The target is an Ig-like C2-type domain of human macrophage colony-stimulating factor 1 receptor: AYLNLSSEQNLIQEVTVGEGLNLKVMVEAYPGLQGFNWTYLGPFSDHQPEPKLANATTKDTYRHTFTLSLPRLKPSEAGRYSFLARNPGGWRALTFELTLR

The starting binder is a nanobody, numbered sequentially along its chain: QVQLVESGGGLVQAGGSLRLSCAASGRTFSEYTSGWFRQAPGKEREFVAVVYPGGGDTDYAHSVKGRFTISRDNAKNTVYLQMNSLKPEDTAVYYCAVIRFSGRGFSYNYWGQGTQVTVSS

This is the structural model for those sequences.
Amino acid sequence: AYLNLSSEQNLIQEVTVGEGLNLKVMVEAYPGLQGFNWTYLGPFSDHQPEPKLANATTKDTYRHTFTLSLPRLKPSEAGRYSFLARNPGGWRALTFELTLR
Amino acid sequence: QVQLVESGGGLVQAGGSLRLSCAASGRTFSEYTSGWFRQAPGKEREFVAVVYPGGGDTDYAHSVKGRFTISRDNAKNTVYLQMNSLKPEDTAVYYCAVIRFSGRGFSYNYWGQGTQVTVSS
Repeated sequence: AYLNLSSEQNLIQEVTVGEGLNLKVMVEAYPGLQGFNWTYLGPFSDHQPEPKLANATTKDTYRHTFTLSLPRLKPSEAGRYSFLARNPGGWRALTFELTLR
Repeated sequence: QVQLVESGGGLVQAGGSLRLSCAASGRTFSEYTSGWFRQAPGKEREFVAVVYPGGGDTDYAHSVKGRFTISRDNAKNTVYLQMNSLKPEDTAVYYCAVIRFSGRGFSYNYWGQGTQVTVSS
């Protein structure tokens, strides 16, 4: 069994308030995923980001792309975002950090 | 609703150590992501450390890697932060956070009230 997460994007990004942003995680999983989630690790505890989420399976049934979209970044949406996934091979996480320009 | 109670803060000299604890009330929740954040006066809250379910993955802010260790005891529903080689710049209110694994979608942090750590020179 295996579970691998990666991204073509820099995991630490400088971002601009008001612009659109997409975070993409590529997943290689065998057996397939039992579950996943995106989470906001902070720091802004009083604000819950409302991102748009999407996923796609590639031509290989073992590859998936998950996207978290923030179409118009608010200052309170800066900070750390984590993608967490699970299959029989265990748990894996990939974390992005968004710093305001 | 889960209640988080941090403890173990205090005043310590530079070079010293402290161990913070974060106890969650209620039943043990084995699929929580748990973490520590801190906020110094006049600064934004910043990430310190996180531990994911399954007992394997951890991550640390660069400024604390090698000095701080996050751990969890699922039987006690408790997360710890061992802080060694403390520096005055580690002075902050330290917050515990947990996130339940939903298995889909987007999940929200649940924060504690914070515990003060003061490192004197």

All structures and effects described here are computed predictions that no measurement has verified.

The predicted effect of Y52→F, in the binder's CDR2, is an improvement in binding. Tyrosine hydrogen-bonds to target S82 and T95 while resting on L84 and A93. Phenylalanine gives up those bonds but lies against S82, L84 and A93, which suggests that the ring matters more here than the hydroxyl. Binder V50 also gains contact with target L41, and binder D57 bonds to the backbone of target A93. This mutant becomes the parent, the design on which further mutations are made and against which they are judged.

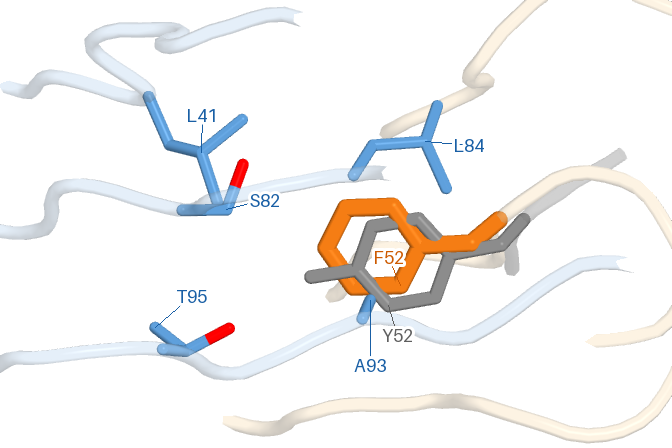
Y52→F beside target S82, L84, A93 and T95, with the old side chain gray, the new one orange and target residues blue. Only one of the repeated predictions is pictured each time, with dashes for its possible hydrogen bonds; the text follows the consensus of the predictions, so the two can differ.

If we introduce T33→R, D59→H and G103→L, one in each CDR, we see much looser predicted binding. In the parent, T33 grazes target L84, D59 forms a salt bridge with target R80, and G103 pairs its backbone with target F36. The mutant cannot be placed reliably, so crowding and loss of the charge pair are only possible causes. The parent is kept.

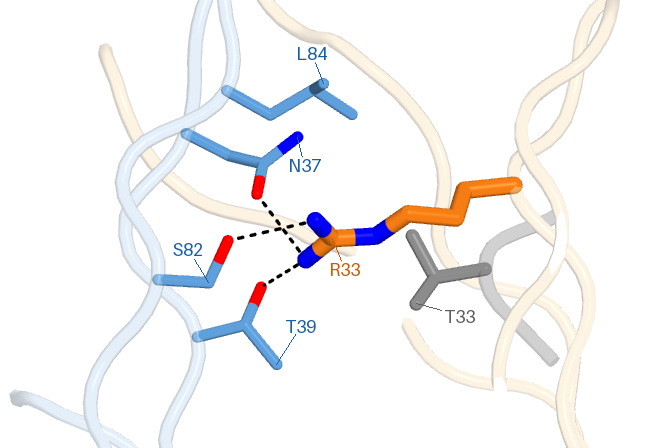
T33→R with target N37, T39, S82 and L84.

The binder is changed by T58→I in CDR2 and by F106→L and S107→G in CDR3, and what follows is enhanced predicted binding. F106, well packed in the starting design, only brushes target W38 and Q48 in this parent, whereas leucine settles against W38. Position 107 makes slight contact before and after, and position 58 has no stable partner. Glycine may let the loop adjust, but the contributions cannot be separated. All three mutations are carried forward.

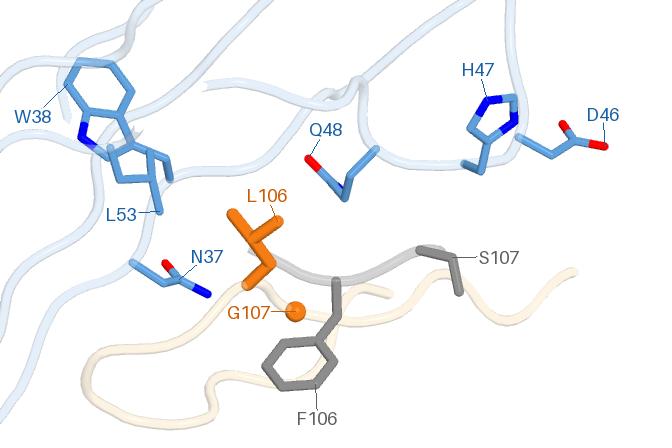
F106→L and S107→G near target W38 and Q48.

With I99→N introduced in CDR3, the predicted affinity falls. Isoleucine lies against target T39, and asparagine keeps that contact while adding a hydrogen bond. Among other shifts, binder R45 loses its salt bridge to target D46. The new bond may not repay the cost of taking an amide out of water, and I99 stays.

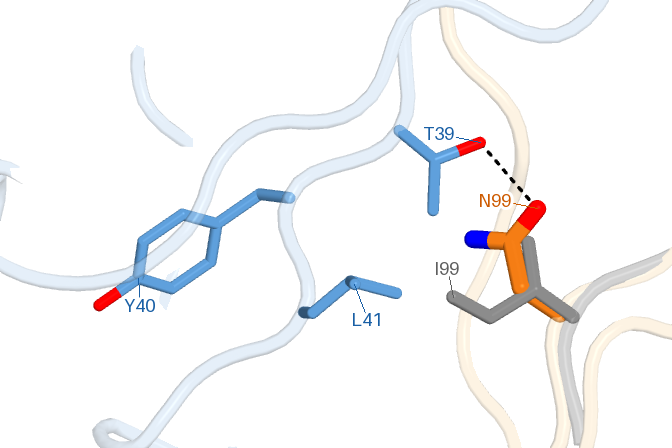
I99→N beside target T39, Y40 and L41.

For V50→A with D59→A, both in CDR2, the computed verdict on binding is strongly unfavorable. V50 loses its packing against target L41, and D59 its salt bridge with target R80; the alanines only skim L41. Either the nonpolar contact or the charge pair could account for the loss, and the parent retains both.

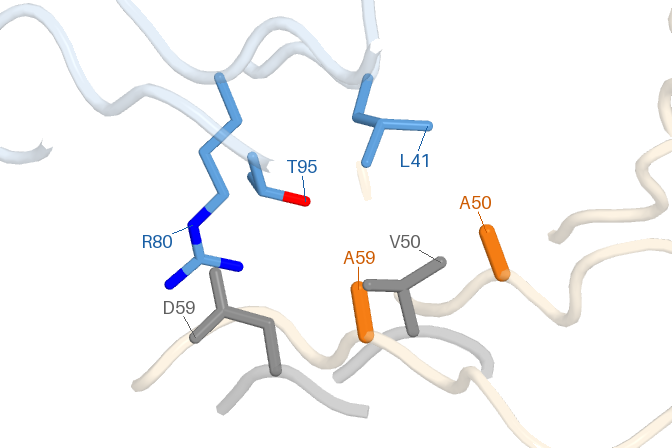
V50→A and D59→A with target L41, R80 and T95.

Upon R104→I in CDR3, the complex is predicted to form less readily. Arginine has no lasting contact in the parent, while isoleucine reaches target L53 and binder L106 gains target P51. These added contacts do not explain the decline, and the mutation is dropped.

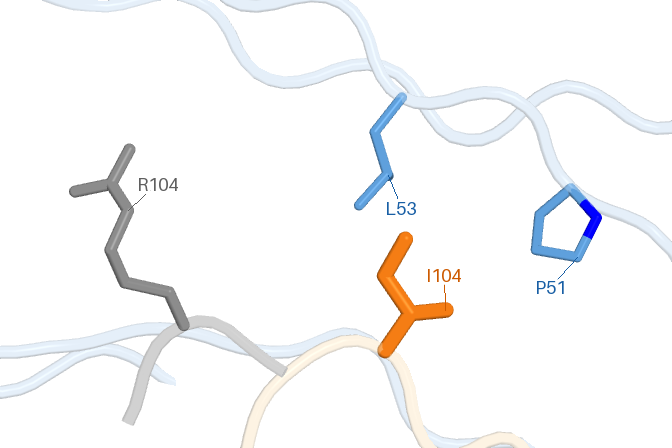
R104→I near target P51 and L53, with the old binder laid onto the new pose.

The effect of L106→D, judged against the parent, is a reduction in predicted binding. Leucine's packing against target W38 gives way to a backbone hydrogen bond with target N37, and binder F37 parts from target P43. A carboxylate is costly to desolvate and is probably a poor substitute for hydrocarbon beside a tryptophan ring. Leucine remains.

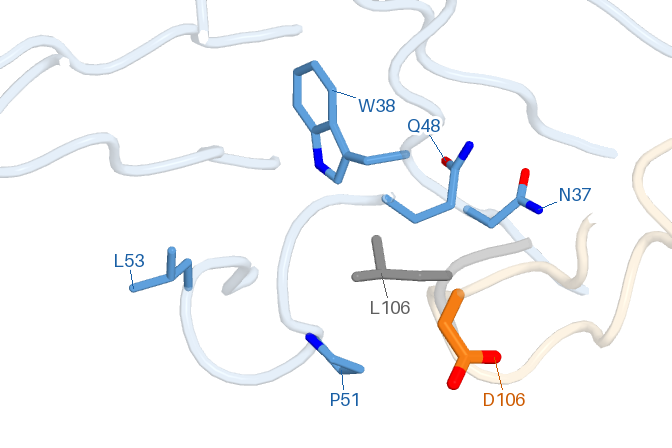
L106→D beside target N37 and W38.

If we introduce I99→N together with L106→F, predicted binding holds about steady. N99 still rests on target T39. Phenylalanine extends beyond leucine's contact with target W38 into a largely nonpolar pocket that also includes T39, Y40, P49, P51, L68 and Y81. Because I99→N alone is unfavorable, the ring appears to make up the deficit. The parent is unchanged.

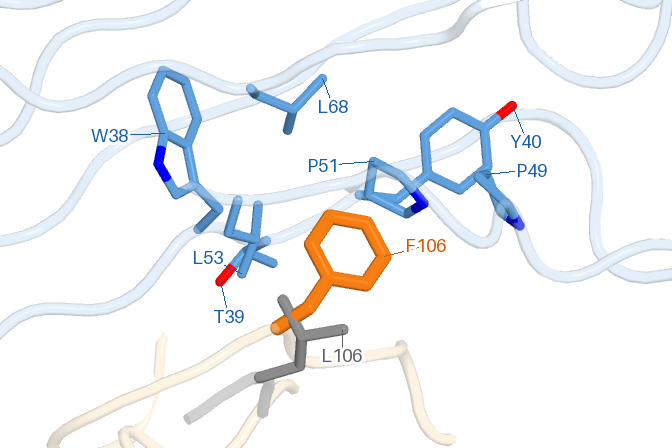
L106→F among target W38, Y40, P49, P51 and L68.

The binder is changed by F52→P and F101→R, and severe impairment of binding is predicted. In the parent, F52 covers target S82, L84 and A93, while F101 in CDR3 spreads over target G35, F36, N37, L84, R86 and W91. No dependable arrangement emerges for the mutant, which is discarded. Removing both rings plausibly strips the cover from the patch around L84.

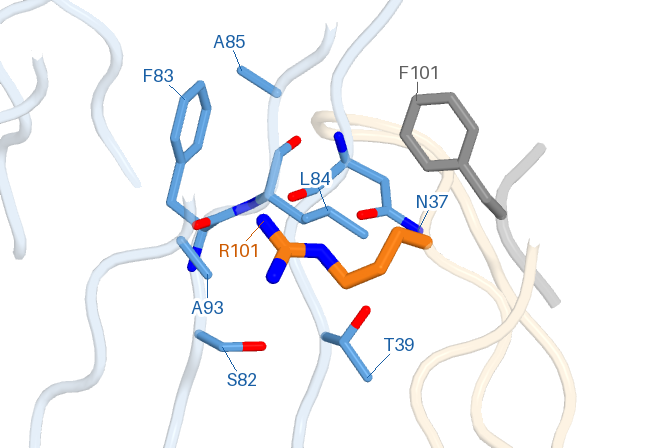
F101→R near target N37, S82 and L84, with the mutant laid onto the parent's pose.

With G103→W and G105→M introduced in CDR3, the modelled affinity falls. Both glycines touch the target only lightly. Tryptophan now lies on target G35 and F36, and methionine reaches target W38, T39, Y40, L68 and Y81. However, binder R45 loses its salt bridge to target D46, and binder F101 leaves target R86. The added bulk may disturb the fit elsewhere, and the glycines are kept.

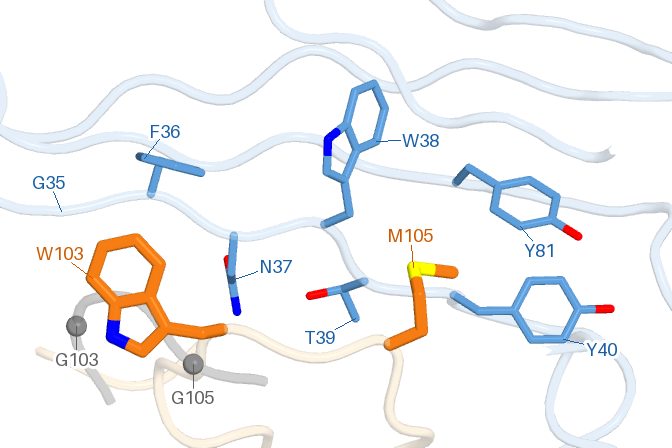
G103→W and G105→M with target G35, F36, W38 and Y81, the old binder laid onto the new pose.

For R100→T with G103→D, both in CDR3, the predicted verdict is strongly unfavorable. Before and after, position 100 merely grazes target N37, and position 103 the region of target F36. The losses lie elsewhere: binder F37, R45 and F101 lose contacts with target P43, D46 and R86, respectively. Altered loop charge or shape may be responsible, though the local contacts say little. Neither mutation is adopted.

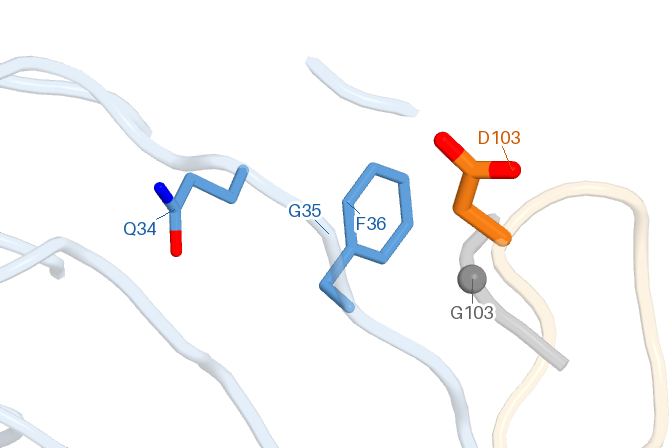
G103→D beside target Q34, G35 and F36.

Upon F101→Q and R104→T, the complex is expected to form far less readily. Glutamine retains only a glancing contact with target N37 in place of the ring's broad footprint, and binder E31 loses its salt bridge to target R86 and its contact with W91. Position 104 remains unengaged. The contacts point toward the missing ring, although the mutations are not tested apart. The parent stands.

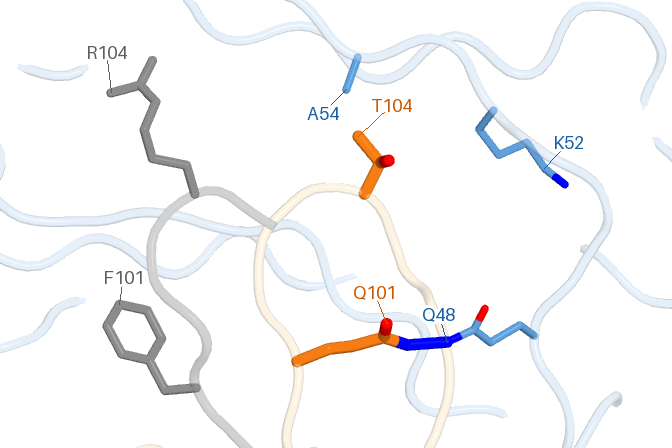
F101→Q and R104→T with target Q48, K52 and A54, the old binder laid onto the new pose.

The effect of F52→Y with L106→F, both returns to starting residues, is a large reduction in predicted binding. Tyrosine regains its hydrogen bonds to target S82 and T95, but binder D57 no longer lies against target A93, nor binder F37 against target P43. F106 meets target W38, T39, Y40 and P51 without settling against L68 or Y81. A cost from the hydroxyl would agree with the first mutant, but the contacts do not readily explain so large a drop. The pair is set aside.

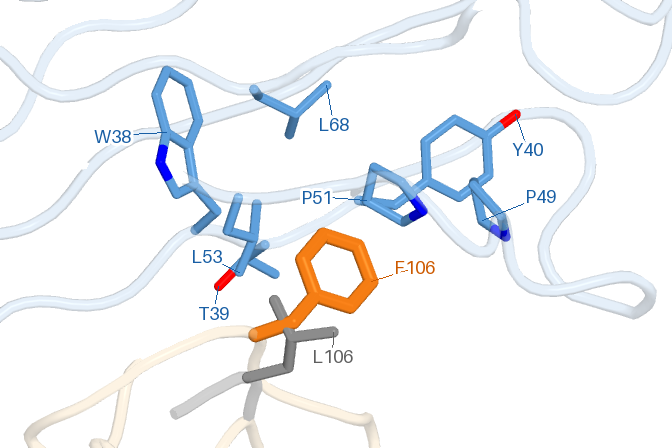
L106→F with target W38, T39, Y40 and P51.

If we introduce F101→P and N109→I in CDR3, we see much looser binding in the prediction. Proline only brushes target N37, and the salt bridge from binder E31 to target R86 disappears. Isoleucine, like asparagine, makes marginal contact around target Y40. Loss of the ring at 101 is again a likely cause, perhaps compounded by proline's constraint on the backbone. The parent is retained.

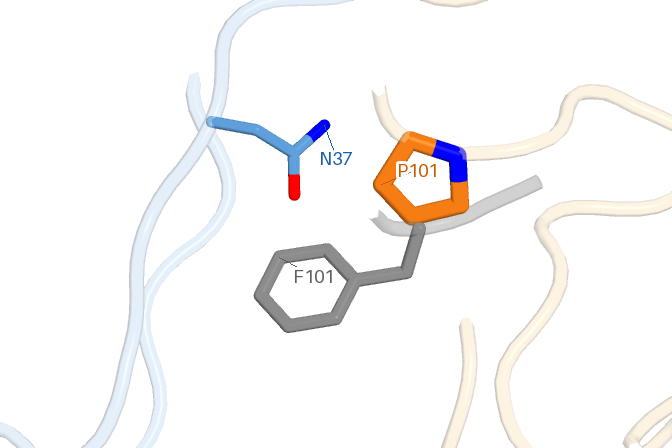
F101→P beside target N37, with the old binder laid onto the new pose.

The binder is changed by T33→K in CDR1 and P53→Q in CDR2, and predicted binding is greatly impaired. In the parent, T33 sits at the edge of target L41 and L84, and P53 rests on target L84 and W91. Long polar side chains may suit this nonpolar surface poorly, but the mutant's placement is too uncertain to show it. Neither mutation is kept.

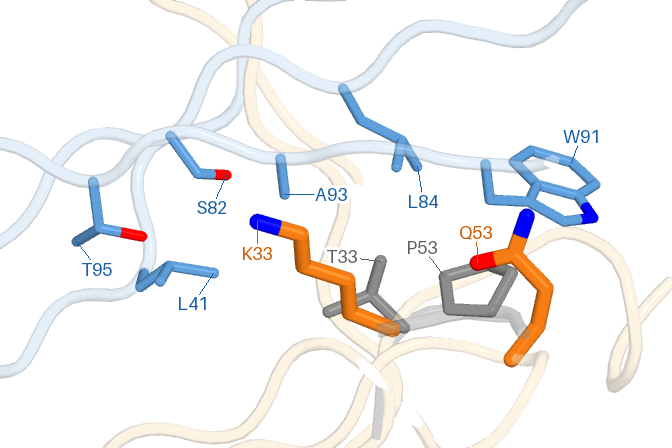
T33→K and P53→Q near target L41, L84 and W91, with the mutant laid onto the parent's pose.

With L106→F and N109→L introduced, the predicted affinity rises. Phenylalanine reaches past target W38 to T39, Y40, P49, P51, L68 and Y81. L109 meets target L41, whereas asparagine only skimmed Y40. Between them, binder G107 forms backbone hydrogen bonds with target W38 and Y40, and binder Y108 leans on target Q48. Nonpolar anchors on either side may hold the loop against the target strand, outweighing the lost salt bridge from binder R45 to target D46. This mutant becomes the parent.

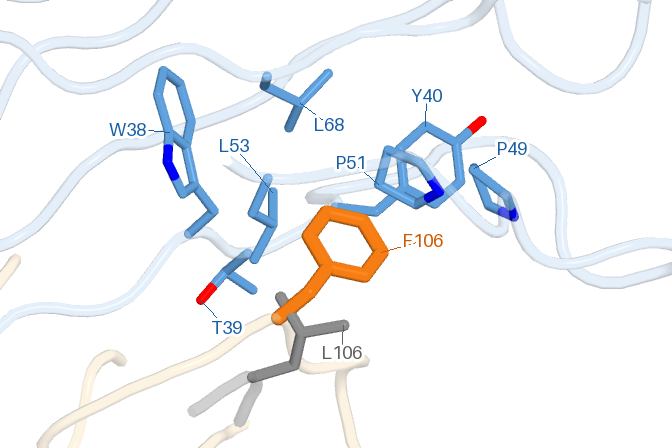
L106→F among target W38, T39, Y40, P49, P51 and L68.

For G107→M, the computed verdict on binding is strongly unfavorable. Glycine pairs with the backbone of target W38 and Y40, but the mutant adopts a different pose, with methionine on target G35, F36, L84 and W91, the surface that F101 covers in the parent. The closely paired loop probably has no room for a long side chain here. Glycine stays.

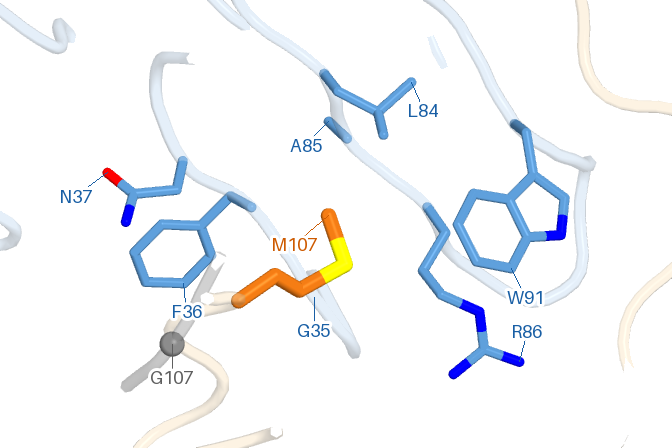
G107→M with target G35, F36, L84 and W91, the old binder laid onto the new pose.

Upon D57→Y in CDR2, with R104→I and F106→Y, the complex is predicted to form far less readily. Y57 exchanges a hydrogen bond to the backbone of target A93 for one to T95, and I104 preserves this parent's backbone pairing with target F36. Y106 bonds to the backbone of target Y40 but loses P49, L68 and Y81, while binder G107 and Y108 lose their bonds to target Y40 and P49, respectively. The hydroxyl may unseat the ring, although R104→I was also unfavorable alone in the previous parent. The mutant is not adopted.

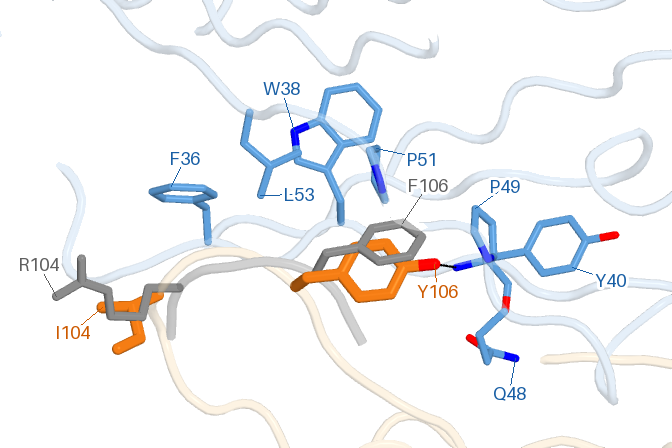
F106→Y and R104→I with target F36, W38, Y40, P49 and P51.

The best design carries Y52→F, T58→I, S107→G and N109→L, with position 106 back at phenylalanine. It has a confidently modelled interface and is predicted to bind far better than the starting nanobody.

Its sequence is: QVQLVESGGGLVQAGGSLRLSCAASGRTFSEYTSGWFRQAPGKEREFVAVVFPGGGDIDYAHSVKGRFTISRDNAKNTVYLQMNSLKPEDTAVYYCAVIRFSGRGFGYLYWGQGTQVTVSS

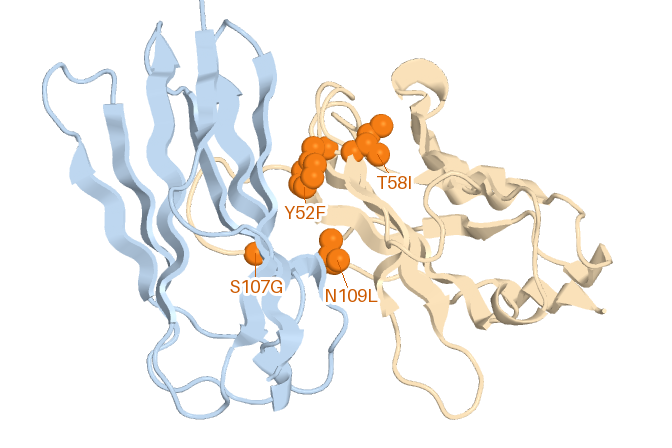
The whole final complex, with the target pale blue, the binder pale orange and the side chains that differ from the start as orange spheres.

The predictions favor a binder that covers this target's strands with nonpolar side chains. Binder F101, F52 and P53 share the patch around target L84, W91 and A93, and phenylalanine is preferred to tyrosine at 52. Every mutant lacking F101 fares much worse, though each carries a second mutation. A further anchor is F106, in the pocket formed by target W38, Y40, P51, L68 and Y81. Its benefit depends on context, and it does best in the company of F52, G107 and L109. Aliphatic residues complete the surface, with I99 on target T39 and L109 on target L41.

The predictions also favor a CDR3 whose backbone pairs with target F36, W38 and Y40, with glycine at binder positions 103, 105 and 107. Acidic residues at binder 31 and 59 supply salt bridges to target R86 and R80. What the predictions disfavor is bulk at those glycines, asparagine at 99, aspartate at 106 and isoleucine at 104. An added hydrogen bond or nonpolar contact does not by itself signal better predicted binding, and has to be weighed against what it displaces.